# Mutating a minibinder against a Paenibacillus GAF domain protein

The target was a GAF domain-containing protein from Paenibacillus.

Target sequence: MKKIQELFDRLRTETGSDFVGIAVTDGSHRQGRWIGASGSQNDRYRHMVLKPGRGLAGTALLTARSVTGRAGSGPRASGSAECPLMLAEGLSSAAAVPIRHLGRMLGVLYVGMRQEHEYTSGSLTVLEARAETIGGQLRDGGFAGEPHRNHS

Starting binder sequence: NSESEWEEKVVIEVRRGDRLARLFIVRGEYYIMTLTGLRSPGPIKAEIERISKEEFERLLRILRRLKRQ

A model of the two together, with the target as the first chain:
Amino acid sequence: MKKIQELFDRLRTETGSDFVGIAVTDGSHRQGRWIGASGSQNDRYRHMVLKPGRGLAGTALLTARSVTGRAGSGPRASGSAECPLMLAEGLSSAAAVPIRHLGRMLGVLYVGMRQEHEYTSGSLTVLEARAETIGGQLRDGGFAGEPHRNHS
Amino acid sequence: NSESEWEEKVVIEVRRGDRLARLFIVRGEYYIMTLTGLRSPGPIKAEIERISKEEFERLLRILRRLKRQ
């Protein structure tokens, strides 16, 4: 419990981000869940499902490539909720980076800022290296689904 | 049907080579996402913008024509 939260908090500090989240998918890549976060402003991310092709994280999952994104800054027409994770956490910029373990897609590392920020190719390279380390840490800590435990 | 009120509902997406445009709805608000870099090495870049229902419908008509091509 505290071990996984310390991982998220360390990642947030090391990446210099306002928000860090990790989502893990099952072996079929049908859906994923956000297993935790650091710097969250609310618990809405816990109710979000990661689907291939949906949002920045879903695009990273579908393409197996890092994705950077910016939320539009135009005036809102109403006070209703908007785009999923970026809106729920008030993020202006974000990046989603695949997490792999032993060559297999395990999930997505998601980082974001609440002010204008550009996740450059250089910073993404660093995040990608960190995501490979995270894959092993999640498996060793038992936070990723075990293949034989989570049959569909 | 969305499994959660935070789930995006994709209405249409059109890919042309290195780019993709997607119109979607989240919690009753209308959005466009533009992806670039699909055929390039390196990261994919996404821009997400909330738009009015009127602009969404206008873009939907445009994208429908492009998808038929």
């Amino acid at each position: 419990m505290k071990k996984i939260q310390e991982l998220f908090d360390r990642l947030r500090t090391e990446t210099g981000s306002d928000f860090v989240g990790i989502a893990v998918t099952d072996g079929s890549h049908r859906q994923g869940r956000w297993i935790g976060a650091s710097g969250s402003q609310n618990d809405r991310y816990r109710h979000m499902v990661l689907k291939p092709g949906r949002g920045l994280a879903g695009t990273a999952l579908l393409t197996a490539r890092s994705v950077t994104g910016r939320a539009g800054s135009g005036p809102r027409a109403s006070g209703s909720a908007e785009c999923p994770l970026m809106l729920a956490e008030g993020l202006s910029s974000a990046a989603a980076v695949p997490i792999r373990h032993l060559g297999r897609m395990l999930g997505v590392l998601y980082v974001g800022m609440r002010q204008e920020h550009e996740y450059t190719s250089g910073s993404l390279t660093v995040l990608e290296a960190r995501a490979e380390t995270i894959g092993g840490q999640l498996r060793d800590g038992g936070f990723a689904g075990e293949p034989h435990r989570n049959h569909s | 049907n969305s499994e959660s009120e935070w789930e995006e509902k994709v209405v249409i997406e059109v890919r042309r080579g290195d780019r993709l445009a997607r119109l979607f709805i989240v919690r009753g608000e209308y959005y466009i996402m533009t992806l670039t870099g699909l055929r390039s090495p390196g990261p994919i870049k996404a821009e997400i913008e909330r738009i009015s229902k009127e602009e969404f419908e206008r873009l939907l008509r445009i994208l429908r024509r492009l998808k038929r091509q």

All structures here were predicted, and every verdict on binding was computed from them rather than measured.

## 1. Glu8Asp + Arg50Trp

Binder Glu8 hydrogen-bonded to target Arg54 and Gly55, while binder Arg50 met target Pro75 and Glu82, close to Arg76. The predicted effect of this pair was to weaken binding. No reliable pose emerged to show which mutation was responsible, and the starting design remained the running best.

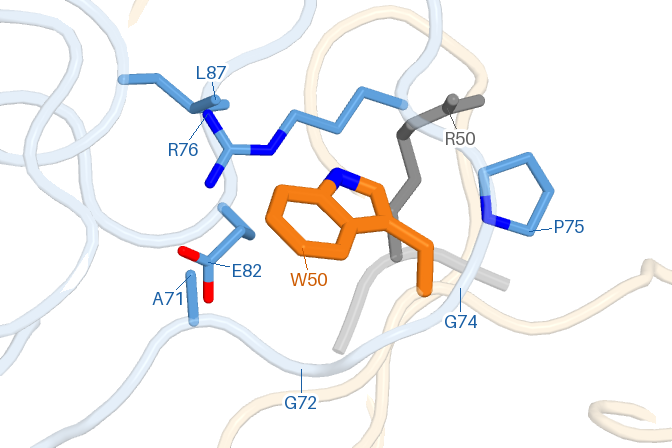
Arg50Trp near target Pro75, Arg76 and Glu82, with the old side chain gray, the new one orange and target residues blue. Each close-up shows one of several predicted models, with close polar atoms joined by dashes; the discussion ignores those that don't recur across predictions.

## 2. Arg22Asp + Arg39Ile

Arg22, on the binder's second strand, hydrogen-bonded to the backbone of target Gly53; binder Arg39 grazed target Arg65. With both mutations in place, the target was predicted to be engaged about as well as by the running best. Asp22 and binder Glu8 formed salt bridges with target Arg54, perhaps offsetting lost hydrogen bonds to target Gly53 and Gly55. Neither mutation was kept.

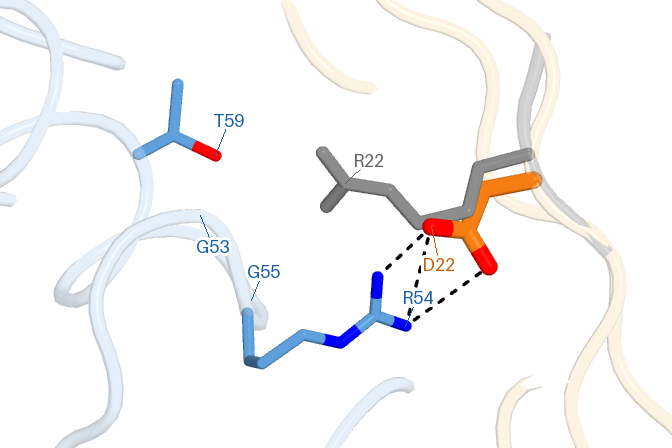
Arg22Asp near target Gly53, Arg54 and Gly55.

## 3. Val26Arg + Lys45Asn

Binder Val26 rested against target Pro84, and binder Lys45 brushed target Thr68. Introducing these mutations lowered the predicted affinity, and they were dropped. The complex could not be modelled reliably, possibly because a long, charged arginine suited the nonpolar proline ring poorly.

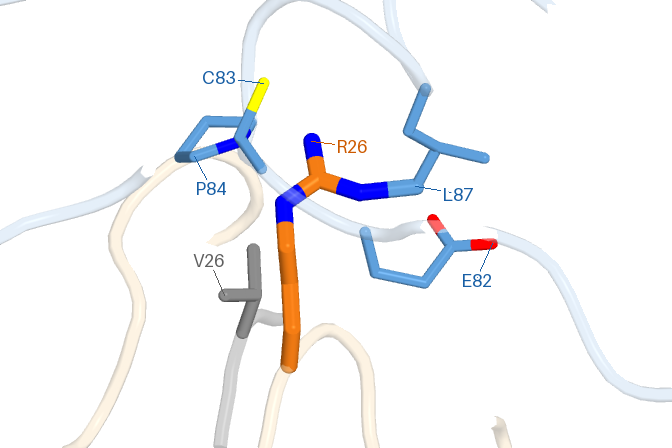
Val26Arg near target Glu82, Pro84 and Leu87.

## 4. Glu3Gln + Leu38Pro

In the binder's loops, Glu3 scarcely reached target Val49, while the Leu38 backbone hydrogen-bonded to target Arg65. Introduced into the running best, the pair produced a loss in predicted binding and was discarded. No dependable pose was found; proline, which restricts backbone geometry, may have distorted the loop holding Arg65.

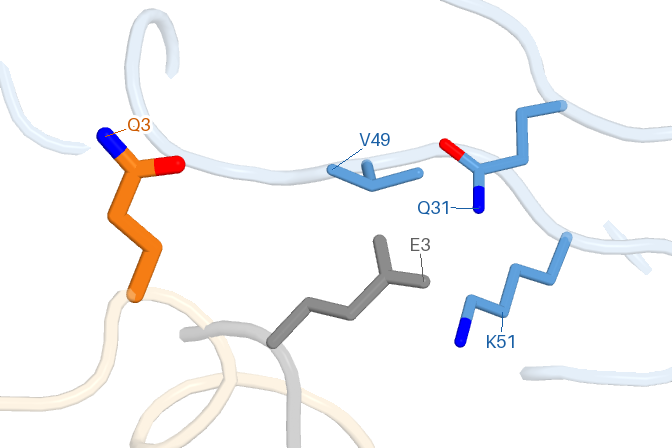
Glu3Gln, with the variant laid onto the earlier pose, near target Gln31, Val49 and Lys51.

## 5. Ala46Phe

Ala46, on the binder's fourth strand, paired backbone to backbone with target Thr68 and Arg70. The Ala46Phe variant was predicted to be a far better binder than the running best, and replaced it.

The pairing survived, and the new ring lay against target Gly55, Leu56, Gly69 and Cys83. Glycines leave room for a neighbour's side chain, so phenylalanine probably filled a hollow that alanine had left empty. The pose also shifted, bringing binder Leu35 onto target Thr59.

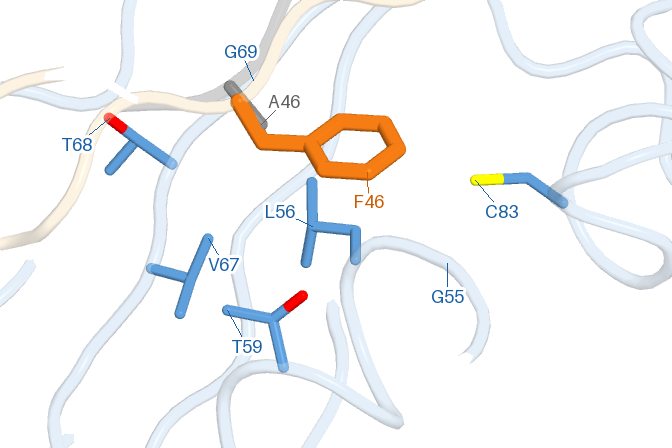
Ala46Phe among target Gly55, Leu56, Gly69 and Cys83.

## 6. Leu38Gly + Ser40Gln

Binder Leu38 and Ser40 both held target Arg65 through backbone hydrogen bonds. What this step did to predicted binding was weaken it greatly, and it was rejected. No trustworthy pose resulted. Glycine may have loosened the loop, or glutamine may have fitted its turn poorly.

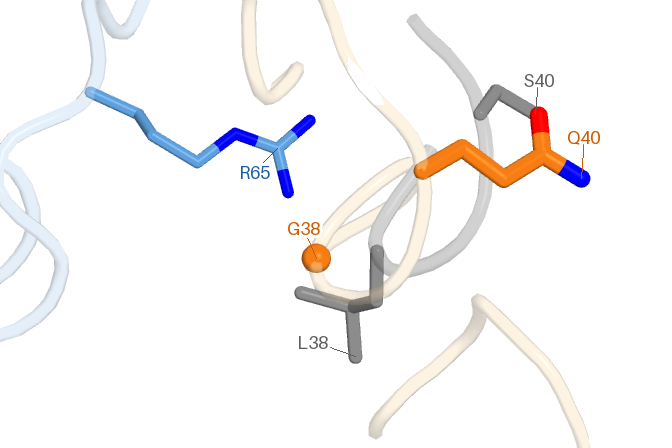
Leu38Gly + Ser40Gln beside target Arg65.

## 7. Val26Ile + Glu47Phe

In the running best, binder Val26 only grazed target Ala81, and binder Glu47 only grazed target Arg70. With both mutations in place, the target was engaged better in the prediction, and both were carried forward.

In a shifted pose, Ile26 pressed against target Glu82 and Pro84, Phe47 lay on target Arg70 and Gly72, and binder Tyr31 reached target Leu87. Broader packing plausibly explained the gain, though neither mutation was tested alone.

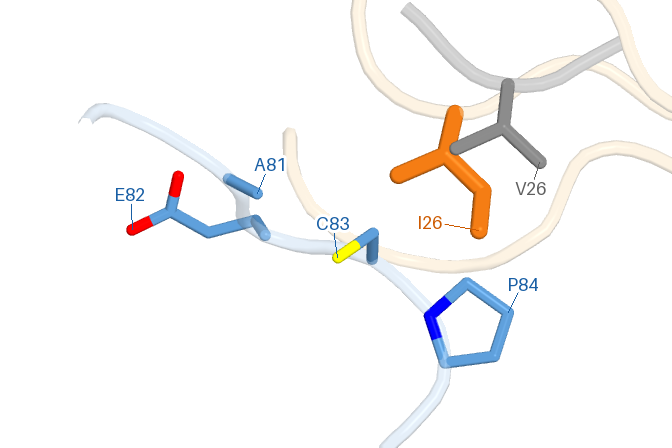
Val26Ile near target Ala81, Glu82 and Pro84.

## 8. Trp6Arg + Gly37Trp

Binder Trp6 leaned on target Glu82 and made a backbone hydrogen bond to target Arg54; the backbone of binder Gly37 bonded to target Arg65. Introducing the pair sharply lowered the expected affinity, and it was dropped. The pose moved and Arg6 found no lasting contact, whereas Trp37 kept its bond. Lost aromatic packing or strain from replacing a loop glycine could have been responsible.

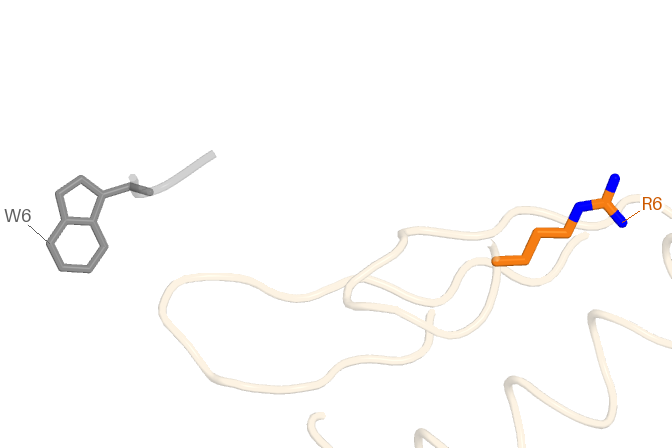
Trp6Arg, with the old binder laid onto the new pose.

## 9. Glu7Tyr + Glu49Ile

Binder Glu7 formed a salt bridge with target Lys51, and binder Glu49 hydrogen-bonded to the backbone of target Ser73 and Gly74. Introduced into the running best, these mutations produced a computed loss in binding and were not kept. Tyr7 merely brushed target Arg54, and Ile49 touched only target Gly72, which suggested that polar contacts had been given up for little return.

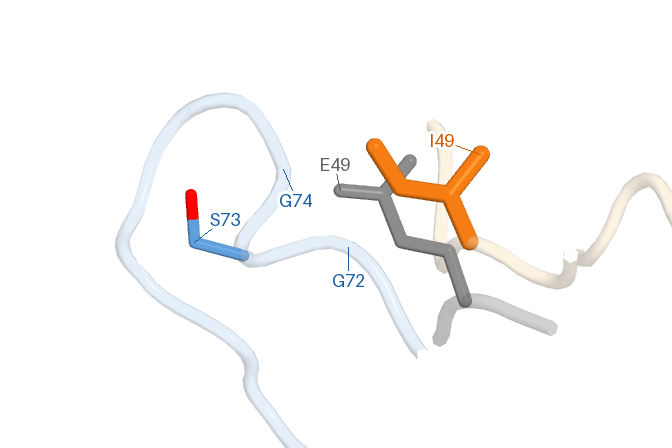
Glu49Ile beside target Gly72, Ser73 and Gly74.

## 10. Lys45Ile + Ile48Met

Binder Lys45 hardly touched target Thr68, whereas binder Ile48 sat against target Ala71 and Pro84 and paired with the backbone of Arg70 and Gly72. This variant was modelled as a far worse binder than the running best, which stood. Ile45 remained peripheral, while Met48 moved to target Ala81 and lost the Arg70 bond. Flexible methionine may have supported the strand less well than β-branched isoleucine.

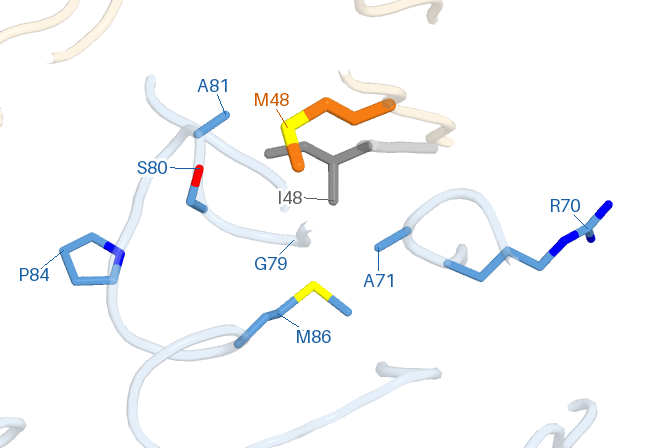
Ile48Met near target Arg70, Ala71, Ala81 and Pro84.

## 11. Arg22Gln + Ile44His

Binder Arg22 bonded to the backbone of target Gly53. Binder Ile44 nestled among target Thr59, Thr63, Arg65 and Val67, and paired with the backbone of Ser66 and Thr68. The computed effect was to weaken binding severely, and the pair was rejected. No reliable pose remained. Since position 22 had tolerated aspartate in step 2, polar histidine at the closely packed position 44 was the likelier cause.

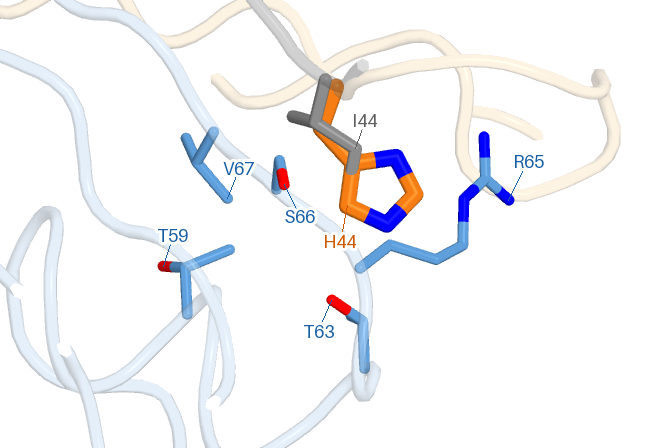
Ile44His among target Thr59, Thr63, Arg65 and Val67.

## 12. Gly42Thr

The backbone of binder Gly42, in the loop before the fourth strand, hydrogen-bonded to target Arg65. With Gly42Thr in place, predicted engagement of the target was far worse than for the running best, so glycine stayed. The bond persisted, and binder Phe46 lost touch with target Gly69, which hardly explained so large a loss. The turn may have needed backbone angles that favor glycine.

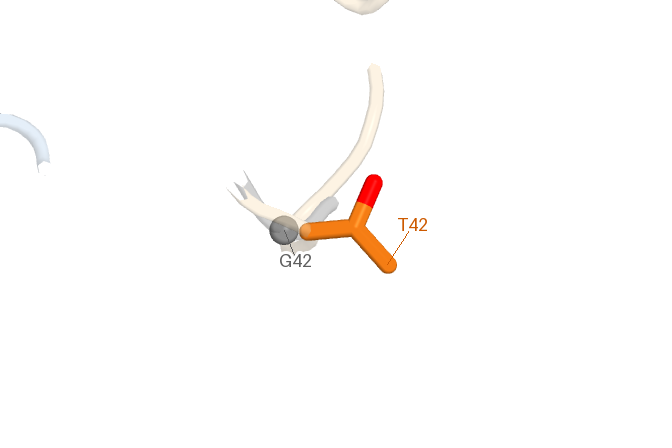
Gly42Thr in the binder.

## 13. Ile48Phe

Binder Ile48 contacted target Ala71 and Pro84 through its side chain, and Arg70 and Gly72 through its backbone. Introducing phenylalanine greatly lowered the predicted affinity, and isoleucine was retained. The backbone bonds held, but the ring lay on target Cys83 instead, and binder Tyr31 parted from target Leu87. As with methionine, hydrophobicity apparently could not substitute for isoleucine's shape.

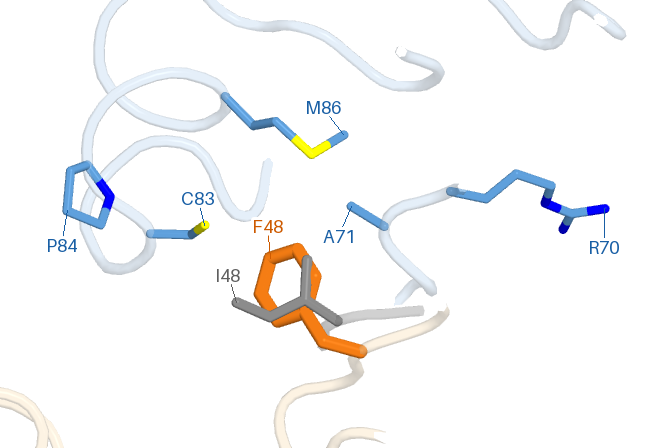
Ile48Phe near target Ala71, Cys83 and Pro84.

## 14. Ile44Glu + Ile48Asp

Both binder isoleucines paired with the target's backbone, with Ile44 packed around target Val67 and Ile48 against target Ala71 and Pro84. Introduced into the running best, the two acids produced a large loss in modelled binding and were discarded. No credible pose was obtained, probably because burying carboxylates against largely nonpolar surfaces is costly.

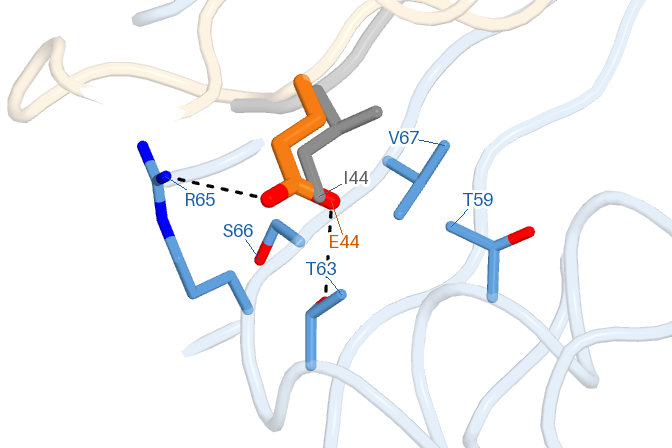
Ile44Glu among target Thr59, Thr63, Arg65 and Val67.

## 15. Trp6Gln + Pro43Phe

Binder Trp6 touched target Arg54 and Glu82, and binder Pro43 rested on target Ser66 and Leu124. The variant was predicted to be a worse binder than the running best and was set aside. In a shifted pose, Phe43 added contacts with target Thr68 and Ser121, but Gln6, like arginine before it, had no steady partner. Losing tryptophan's packing or proline's rigidity may have outweighed the additions.

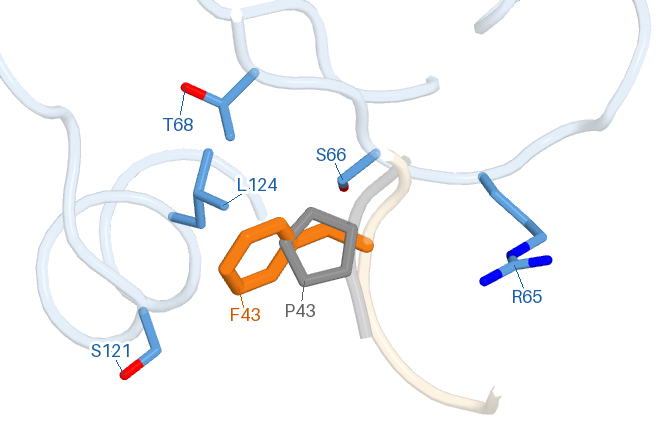
Pro43Phe near target Ser66, Thr68, Ser121 and Leu124.

## 16. Ile26Ala + Phe46Met

Binder Ile26 lay against target Glu82 and Pro84, and binder Phe46 against target Gly55, Leu56, Gly69 and Met86. What the pair did to expected binding was weaken it greatly, so the running best stood. The pose shifted and Ala26 fell out of contact. Met46 kept target Gly55 and Leu56 and reached Thr59, but left Gly69 and Met86. Both sites were probably filled less well.

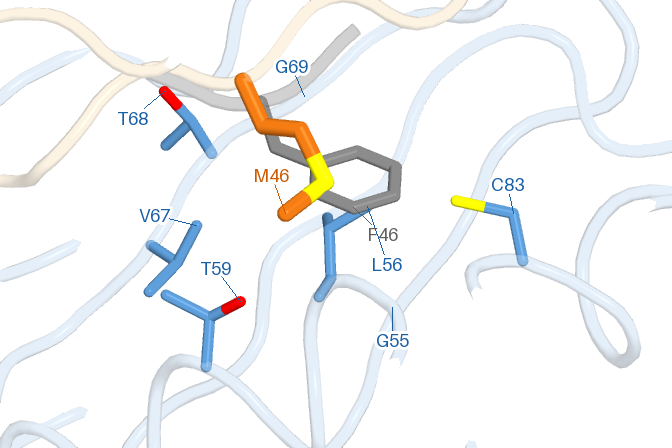
Phe46Met among target Gly55, Leu56, Thr59 and Gly69.

## 17. Glu5Asp + Arg39Leu

In the binder's loops, Glu5 had no lasting target contact and Arg39 only skimmed target Arg65. With both mutations in place, the target was predicted to be engaged better than by the running best, and both were kept. Neither new residue held a steady contact, so the contacts did not explain the gain. Removing a positive charge near Arg65 might have helped, although the pair containing Arg39Ile had brought no net gain in step 2.

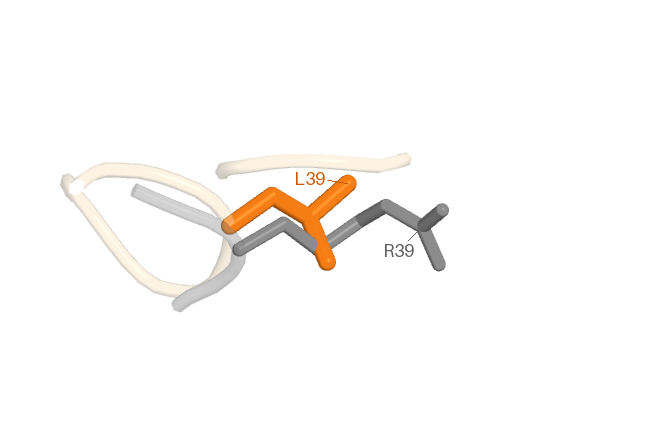
Arg39Leu in the binder.

## What the predictions favored

The best design overall carried Glu5Asp + Val26Ile + Arg39Leu + Ala46Phe + Glu47Phe. Its interface was modelled with confidence, and it was predicted to bind far better than the start.

Final binder sequence: NSESDWEEKVVIEVRRGDRLARLFIIRGEYYIMTLTGLLSPGPIKFFIERISKEEFERLLRILRRLKRQ

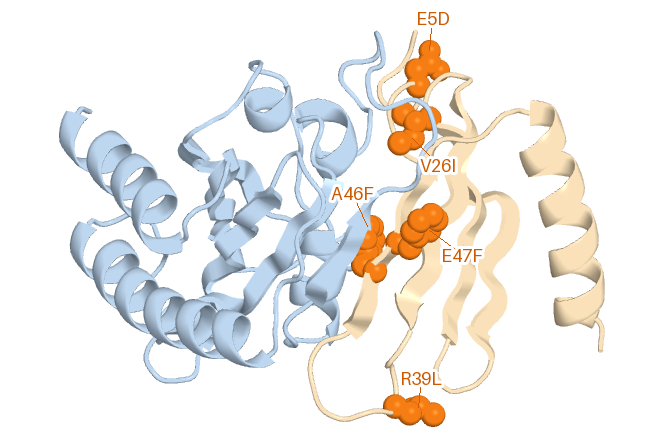
The whole final complex, with the target pale blue, the binder pale orange and the side chains that differ from the start as orange spheres.

The predictions favored a binder strand paired with the target's backbone from Ser66 to Gly72 and carrying well-fitted hydrophobic side chains: isoleucine at 44 and 48, and phenylalanine at 46. Ala46Phe was the only gain traced to a single mutation. Binder Ile26 and Phe47, favored as a pair, extended the packing over target Glu82, Pro84 and Gly72.

Around this core, the favored binder held target Arg65 with the backbone of Gly37, Leu38, Ser40 and Gly42. It also kept Trp6 against target Glu82, and Glu49 bonded to the backbone of target Ser73 and Gly74, though the evidence for those two came from paired mutations.

The clearest things to avoid were phenylalanine at binder position 48 and threonine at 42, each predicted to be very harmful alone. Paired mutations also argued against polar or charged residues at 44 and 48, methionine at 46 or 48, alanine or arginine at 26, and changes to the loop residues whose backbone held target Arg65.